Side-chain preferences of a nanobody against an AbiEii/AbiGii family toxin

The surface covered by the nanobody was largely helical, with hydrophobic side chains set among charged ones and a few strand and loop residues alongside. It belonged to a nucleotidyl transferase of the AbiEii/AbiGii toxin family from the Terrabacteria group. All structures and effects on binding described here were computed by a predictive model, and none was measured in a laboratory.

Target sequence: MAESKLLLQQKALQDEASEVADELRLYELLSQAGEPVRVGSSALGLMVWRDLDMTVKCSRLNQQLTAQIASELMLHAGVRELKFINDTGVYNTDPAYPDGLYIGLKYKSQRGKEWKMDIWFVDEPERQPDLKHIVTMPEQLTQERREAILQIKSDWASRDEYGKTVRSYDIYTAVLEENIRTPEQFQAWLGQRSMNKE

Starting nanobody sequence: EVQLVESGGRLVRTGGSLRLSCAASGRTSDIIWTGWFRQAPGKEREVVAAIFSSGDTLWHADFVKGRFTISRDNAKNTVYLQMNSLKPEDTAVYYCAAYAYDPDDGYAVLYWGQGTQVTVSS

The two are predicted to dock like this:
Amino acid sequence: MAESKLLLQQKALQDEASEVADELRLYELLSQAGEPVRVGSSALGLMVWRDLDMTVKCSRLNQQLTAQIASELMLHAGVRELKFINDTGVYNTDPAYPDGLYIGLKYKSQRGKEWKMDIWFVDEPERQPDLKHIVTMPEQLTQERREAILQIKSDWASRDEYGKTVRSYDIYTAVLEENIRTPEQFQAWLGQRSMNKE
Amino acid sequence: EVQLVESGGRLVRTGGSLRLSCAASGRTSDIIWTGWFRQAPGKEREVVAAIFSSGDTLWHADFVKGRFTISRDNAKNTVYLQMNSLKPEDTAVYYCAAYAYDPDDGYAVLYWGQGTQVTVSS
Repeated sequence: MAESKLLLQQKALQDEASEVADELRLYELLSQAGEPVRVGSSALGLMVWRDLDMTVKCSRLNQQLTAQIASELMLHAGVRELKFINDTGVYNTDPAYPDGLYIGLKYKSQRGKEWKMDIWFVDEPERQPDLKHIVTMPEQLTQERREAILQIKSDWASRDEYGKTVRSYDIYTAVLEENIRTPEQFQAWLGQRSMNKE
Repeated sequence: EVQLVESGGRLVRTGGSLRLSCAASGRTSDIIWTGWFRQAPGKEREVVAAIFSSGDTLWHADFVKGRFTISRDNAKNTVYLQMNSLKPEDTAVYYCAAYAYDPDDGYAVLYWGQGTQVTVSS
């Protein structure tokens, strides 16, 4: 019963994400810089939140072109906030991630719903974790595991820790690699992980 | 609605080479990536390599480290896995898989081929 409701809500969010991408002409605009690929929860069928994540695979990062795309997005009705980050060269201090350019949007859709969009541009896609995830995760997402992830995400979506010290990837790791199935088990797993710092 | 047919699996000697092929048909325009998985006896299936529909390499497993190369012939809708320096531990059924949007689900799902057996002898 509750699992069926979460799956229906996930599917409705999936359909809405596609509508939002069309309203912004997002694929058309992003294709100017490279190959846009949907990633994260909207790619994996794990949505509980109005977030649309994209990675654009570029042959070479081009900040001028990325800025032009950002300026075109700013002119859409409903785009209320846009953030640009240059995370290349000296600004990229995390060796686990490739150089990237970032556009973050807050967009009020034609349905009147607020969407957050994280768009990364990379020219070393083999190093991008969110692209790795759409290769390695789909086979592991049995119906039981999908339902567990949705349940835990729904319970955690309103908590202050979420998006700061706890991320969706932590939930995916717990369910797929550590056999966690419930929010209570996830809470316990987090506590043990913090003590072990592994 | 995506159909995948693998070919090329056979018996080869240690150190040998082999090329696997995966021909795609059906709704191929919705494919995001195509890749190879393998399943050895008594083990779980694992991803080997994946390639974007554009032809650029998306990802490869550490265990193939410079020995296997994935490539794509767009004109034939065919993805290849070139396997060099083969070892007995590479013995497995190799499966082609395509990650493609499914309009009924609203998100991407995996479509699978039937598998092709690769056996590497000492």

Residues were numbered sequentially along each chain, without an antibody numbering scheme. Each mutant was built on, and compared with, the best design so far, termed the baseline.

The first mutant combined F to E at position 52 in CDR2 with L to N at position 110 in CDR3. F52 had rested against the target's V37, K57 and L131, and L110 against its P138 and E139. The modelled interaction became much weaker, and the starting design was kept. The mutant could not be placed reliably, possibly because both new side chains were polar and poorly suited to nonpolar packing.

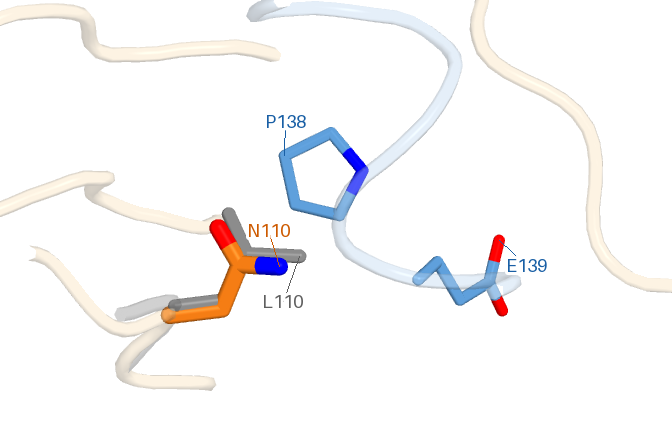
L to N at position 110, overlaid on the baseline pose, with the old side chain in gray, the new one in orange and target residues P138 and E139 in blue. In every panel, a dashed line is a polar contact in that particular model; only those that persist from model to model count as bonds in the text.

In CDR3, D to S at position 104 was paired with D to A at position 105. Both aspartates had only grazed the target's K11. This mutant outperformed the starting design in silico and became the baseline. S104 and A105 were just as marginal to K11, so the contacts did not explain the gain.

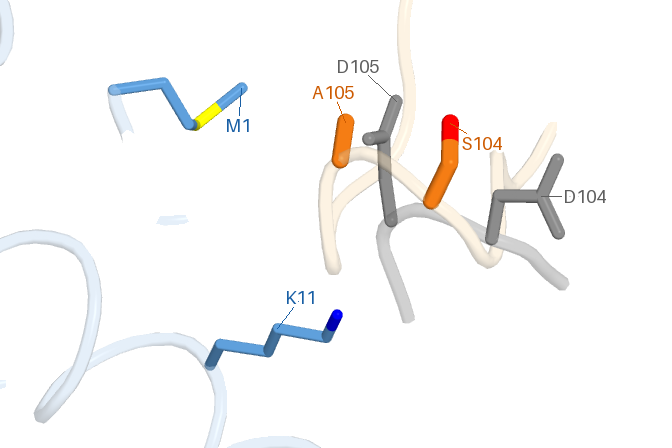
D to S at position 104 and D to A at position 105, with target residues M1 and K11.

Next came F to S at position 52 and A to P at position 108. In the baseline, F52 lay against the target's V37, L131 and I134, while A108 brushed its A43. The pair was predicted to be beneficial and was carried forward. S52 formed a hydrogen bond to target E35, P108 lightly touched target Q14, A43, G45 and R146, and the binder's Y101 gained a hydrogen bond to target D15. A small hydroxyl side chain may have suited the acidic E35, and proline may have stiffened CDR3, but their contributions were not separated.

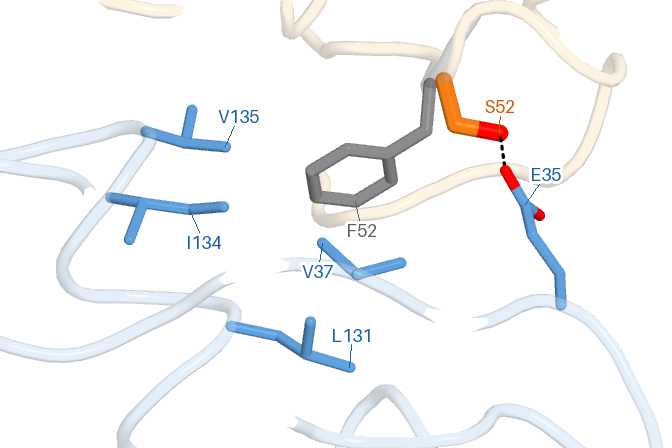
F to S at position 52, with target residues E35, V37, L131, I134 and V135.

D to G at position 56 was then combined with Y to R at position 101. D56 had formed a salt bridge with target K57 while lying close to the like-charged E35, and Y101 had held the bond to target D15. The modelled interaction grew stronger, making this mutant the baseline. The backbones of binder G56 and T57 now hydrogen-bonded to target E35 and K57, respectively, although binder S54 lost its bond to E35 and R101 found no stable partner. Relief of charge repulsion and a closer backbone approach plausibly helped, though a contribution from R101 could not be excluded.

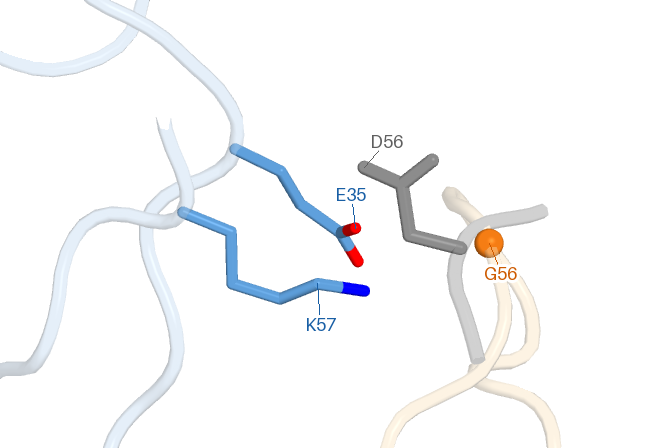
D to G at position 56, with target residues E35 and K57.

Another mutant carried W to P at position 33 in CDR1 and P to Y at position 108. W33 had covered the target's I134 and V135 and hydrogen-bonded to the I134 backbone, whereas P108 had skimmed its A43 and R146. The substitutions were predicted to be strongly deleterious. Neither new residue kept a steady contact, the nanobody shifted, and the backbone bonds from its G56 and T57 disappeared. Loss of the indole was a likely cause, since proline offers neither a broad face nor a hydrogen-bond donor.

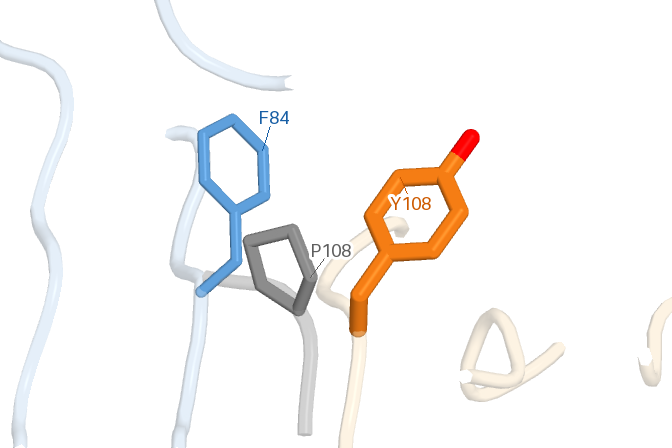
P to Y at position 108, with the baseline binder overlaid on the mutant pose and target residue F84 drawn.

Two aromatic rings entered CDR2 through G to F at position 55 and L to F at position 58. G55 had scarcely reached the target's E35, and L58 had sat against its V37 and V135. The mutant underperformed in silico. F55 met target G34 and E35, and F58 extended to K57, L131 and I134, but the binder's F37, V47 and G56 lost contacts. The added bulk may have displaced other parts of the interface.

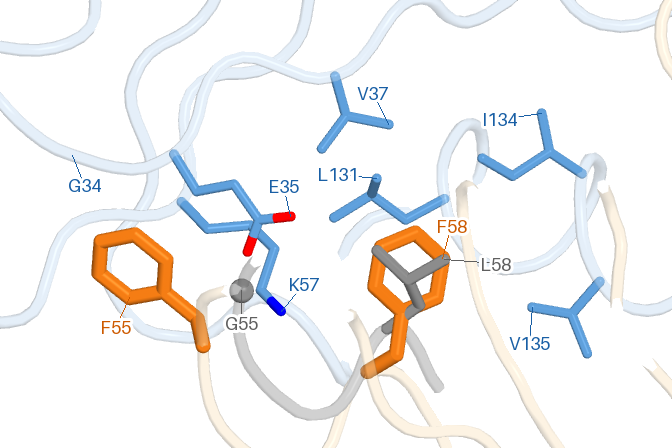
G to F at position 55 and L to F at position 58, with target residues G34, E35, V37, K57, L131, I134 and V135.

G to Q at position 106 was tested with P to A at position 108. The G106 backbone had hydrogen-bonded to target Q10, and P108 had made glancing contact with target A43 and R146. The modelled interaction weakened, even though Q106 kept the bond and added packing against target L7 and K11, while A108 remained peripheral. The contacts offered no clear explanation, although glycine and proline may have favored a suitable loop shape.

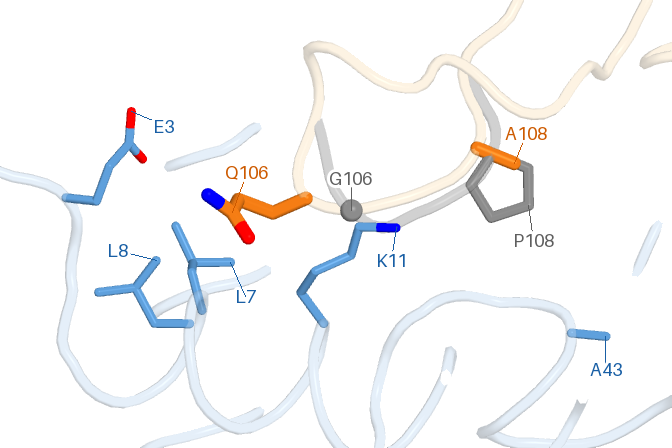
G to Q at position 106 and P to A at position 108, with target residues E3, L7, L8, K11 and A43.

The next pairing was T to Q at position 57 and Y to R at position 107. T57 had bonded through its backbone to target K57, and Y107 had leaned on target R146. This mutant underperformed the baseline by a wide margin in silico, and no dependable binding geometry emerged. Repulsion between the new arginine and R146 was one plausible reason.

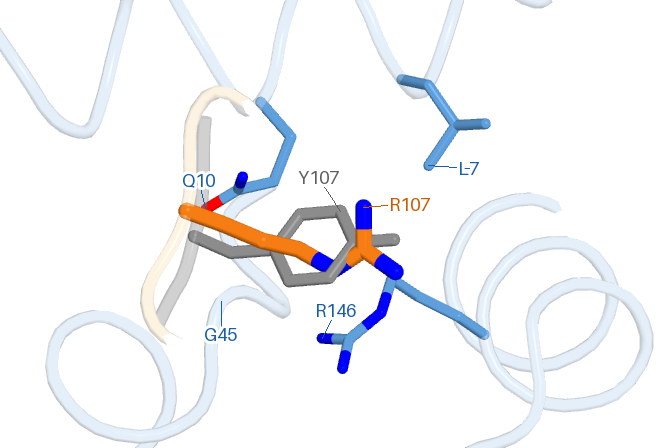
Y to R at position 107, overlaid on the baseline pose, with target residues L7, Q10, G45 and R146.

Within CDR2, A to V at position 50 accompanied S to G at position 52. A50 had contacted target V135, and S52 had hydrogen-bonded to target E35. The combination was predicted to be deleterious. V50 still met V135, but G52 lacked the bond, and the binder's F37, V47 and L58 lost packing against target E139, T136 and V135, respectively. The branched valine may have held the nanobody away from this helix.

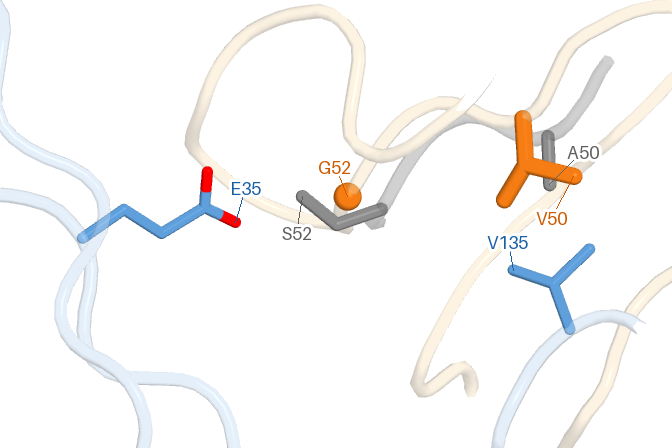
A to V at position 50 and S to G at position 52, with target residues E35 and V135.

Two CDR3 tyrosines were replaced together, by Y to K at position 99 and Y to T at position 107. Y99 had hydrogen-bonded to the backbone of target A43 and lain against P138, while Y107 had contacted target R146. The modelled interaction became far weaker, and the nanobody's placement was uncertain. A charged lysine may have been costly beside the nonpolar P138, with loss of the second ring adding to the effect.

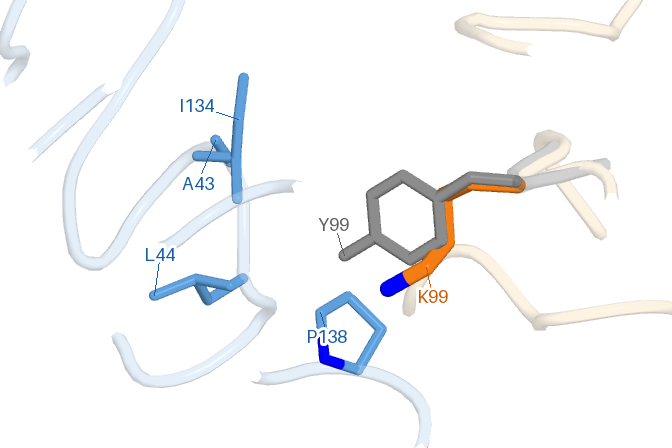
Y to K at position 99, overlaid on the baseline pose, with target residues A43, L44, I134 and P138.

S to D at position 54 was joined by Y to K at position 107. S54 had been in slight contact with target E35, and Y107 had rested on target R146. The predicted effect was strongly deleterious. D54 packed against E35 and made a backbone hydrogen bond to it, and K107 still reached R146, but each now faced a charge of its own sign. Repulsion at either or both sites probably outweighed those contacts.

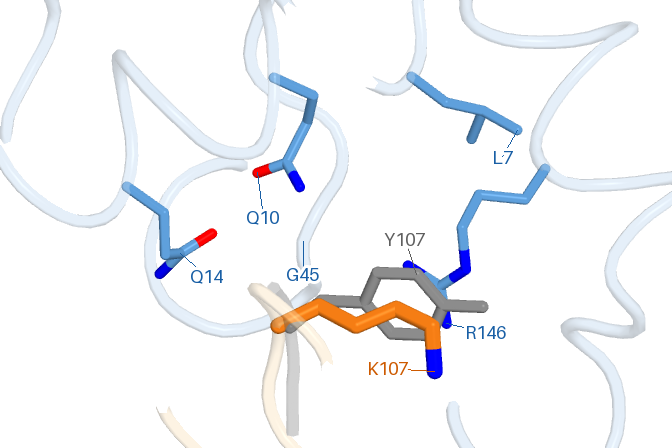
Y to K at position 107, with target residues L7, Q10, Q14, G45 and R146.

A further mutant combined W to L at position 33 with L to F at position 58. W33 had engaged the target's I134 and V135, and L58 its V37 and V135. It underperformed severely in silico. L33 hardly reached I134 and made no hydrogen bond, and although F58 spread over more of the target, the binder's F37, V47 and W59 lost contacts. F58 had appeared earlier in a milder decline, which suggested that leucine was a poor substitute for the indole.

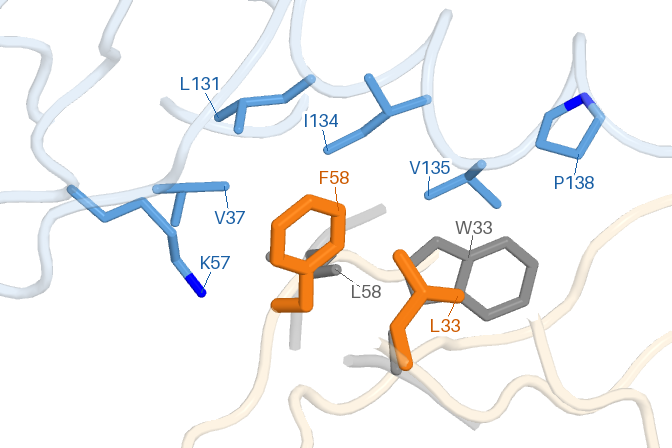
W to L at position 33 and L to F at position 58, with target residues V37, K57, L131, I134, V135 and P138.

S to F at position 52 and Y to F at position 99 were examined next. S52 had bonded to target E35, and Y99 to the backbone of target A43. The result was a weaker modelled interaction. F52 lay against target E35 and V37, and F99 retained the contact with target P138, but both hydrogen bonds were gone. The decline was consistent with the earlier gain when serine replaced F52, although neither comparison isolated that position.

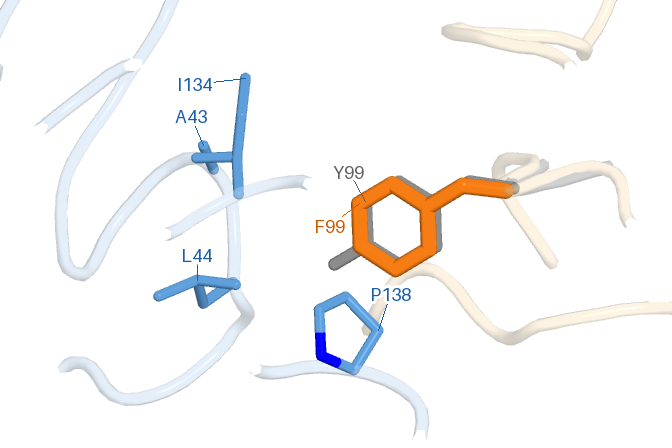
Y to F at position 99, with target residues A43, L44, I134 and P138.

G to A at position 55 was coupled with Y to L at position 99. G55 had bordered target E35, and Y99 had engaged target A43 and P138. The pair was predicted to be roughly neutral, and the baseline was retained. L99 kept only the P138 contact, A55 gained a backbone hydrogen bond to target K57, and binder S52 and G56 lost their bonds to E35. Nonpolar packing at position 99 may therefore have mattered more than the hydroxyl, unless the new backbone bond compensated for the losses.

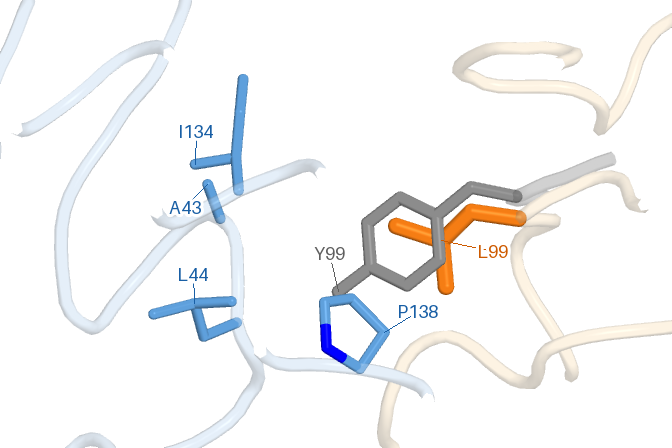
Y to L at position 99, with target residues A43, L44, I134 and P138.

Valine was introduced twice, as W to V at position 33 and L to V at position 58. Between them, the original residues had covered the target's V37, I134 and V135. The modelled interaction weakened sharply, and no trustworthy arrangement of the complex was obtained. The shorter side chains probably could not span this hydrophobic patch.

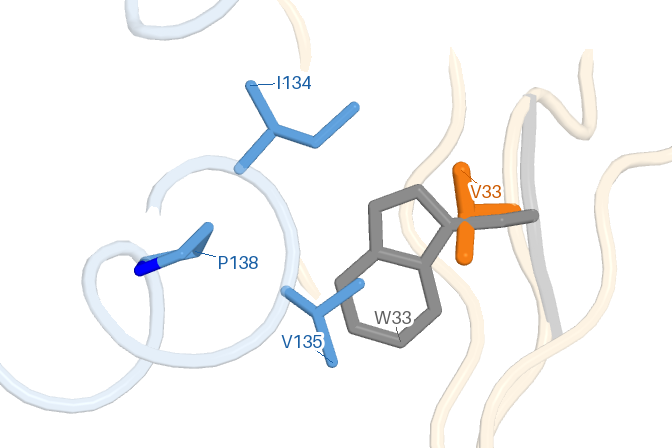
W to V at position 33, overlaid on the baseline pose, with target residues I134, V135 and P138.

G to D at position 56 was made alongside Y to S at position 107. G56 had supplied a backbone bond to target E35, and Y107 had abutted target R146. This mutant underperformed in silico. D56 contacted target K57 but returned a negative charge to the vicinity of E35, while S107 only brushed target Q10 and G45. Both repulsion and lost packing could have contributed, despite new contacts from binder S54 and L58.

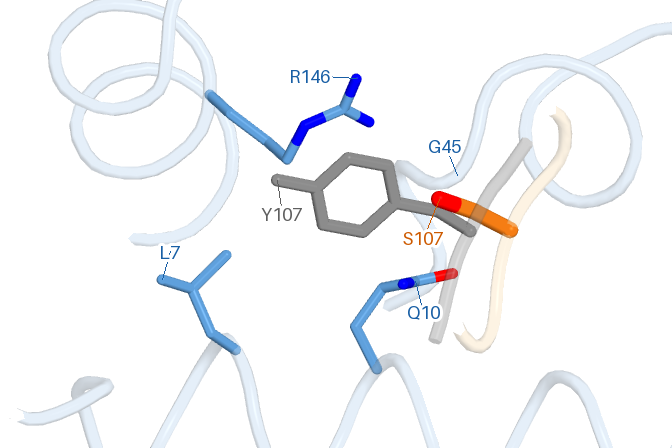
Y to S at position 107, with target residues L7, Q10, G45 and R146.

W to Y at position 33 was combined with Y to T at position 107. W33 had lain over the target's I134 and V135, and Y107 against its R146. The substitutions were predicted to be deleterious. Y33 preserved the packing and hydrogen-bonded to the backbones of both I134 and V135, T107 contacted target G45 and R146, and a bond to target E35 passed from binder G56 to S54. The decline was milder than in the other mutants lacking W33, suggesting that an aromatic donor could partly replace tryptophan.

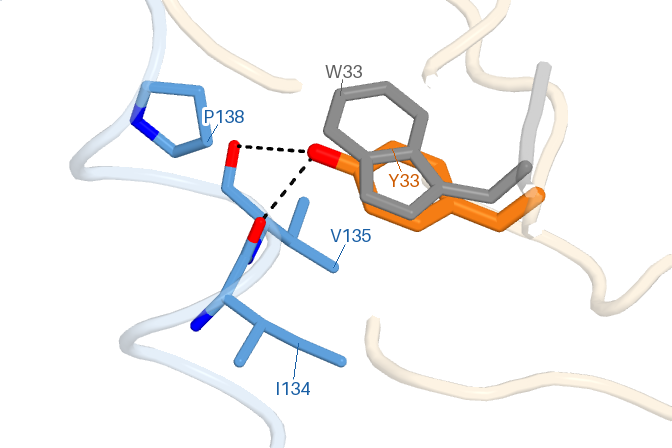
W to Y at position 33, with target residues I134, V135 and P138.

The best design overall was the fourth mutant, which far outperformed the starting nanobody in silico and had a confidently predicted interface. It carried F to S at position 52, D to G at position 56, Y to R at position 101, D to S at position 104, D to A at position 105 and A to P at position 108.

Final nanobody sequence: EVQLVESGGRLVRTGGSLRLSCAASGRTSDIIWTGWFRQAPGKEREVVAAISSSGGTLWHADFVKGRFTISRDNAKNTVYLQMNSLKPEDTAVYYCAAYARDPSAGYPVLYWGQGTQVTVSS

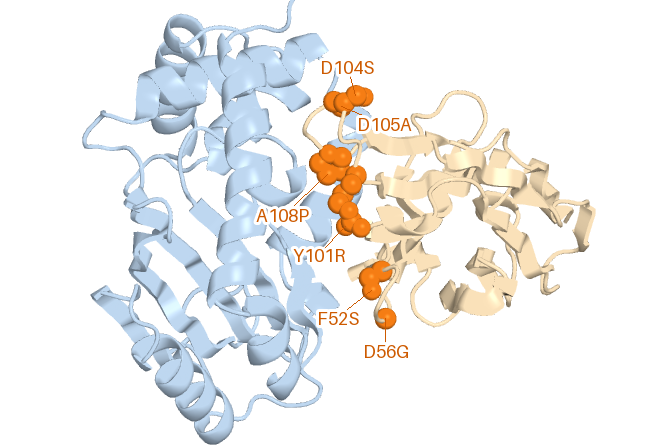
The final complex, with the target in pale blue, the binder in pale orange and side chains that differ from the start as orange spheres.

Because substitutions came in pairs, preferences at single positions remained inferences. The predictions favored a binder that covered the target's I134 and V135 with tryptophan at position 33, supported by a small A50 and a medium-sized L58. The binder's V47 and W59 extended this packing, and its F37, R45, L110 and W112 surrounded target E139, with R45 forming a salt bridge, though of these only L110 was varied. Near target E35 and K57, the favored CDR2 had small, uncharged residues, notably S52 and G56, with the backbone available for hydrogen bonds. In CDR3, the predictions favored tyrosine or possibly leucine at position 99 against target P138, and tyrosine at position 107 against target R146, flanked by binder G106 and P108. They disfavored nonaromatic residues at position 33, added bulk in CDR2, acidic side chains near target E35, and positive charge at positions 99 and 107.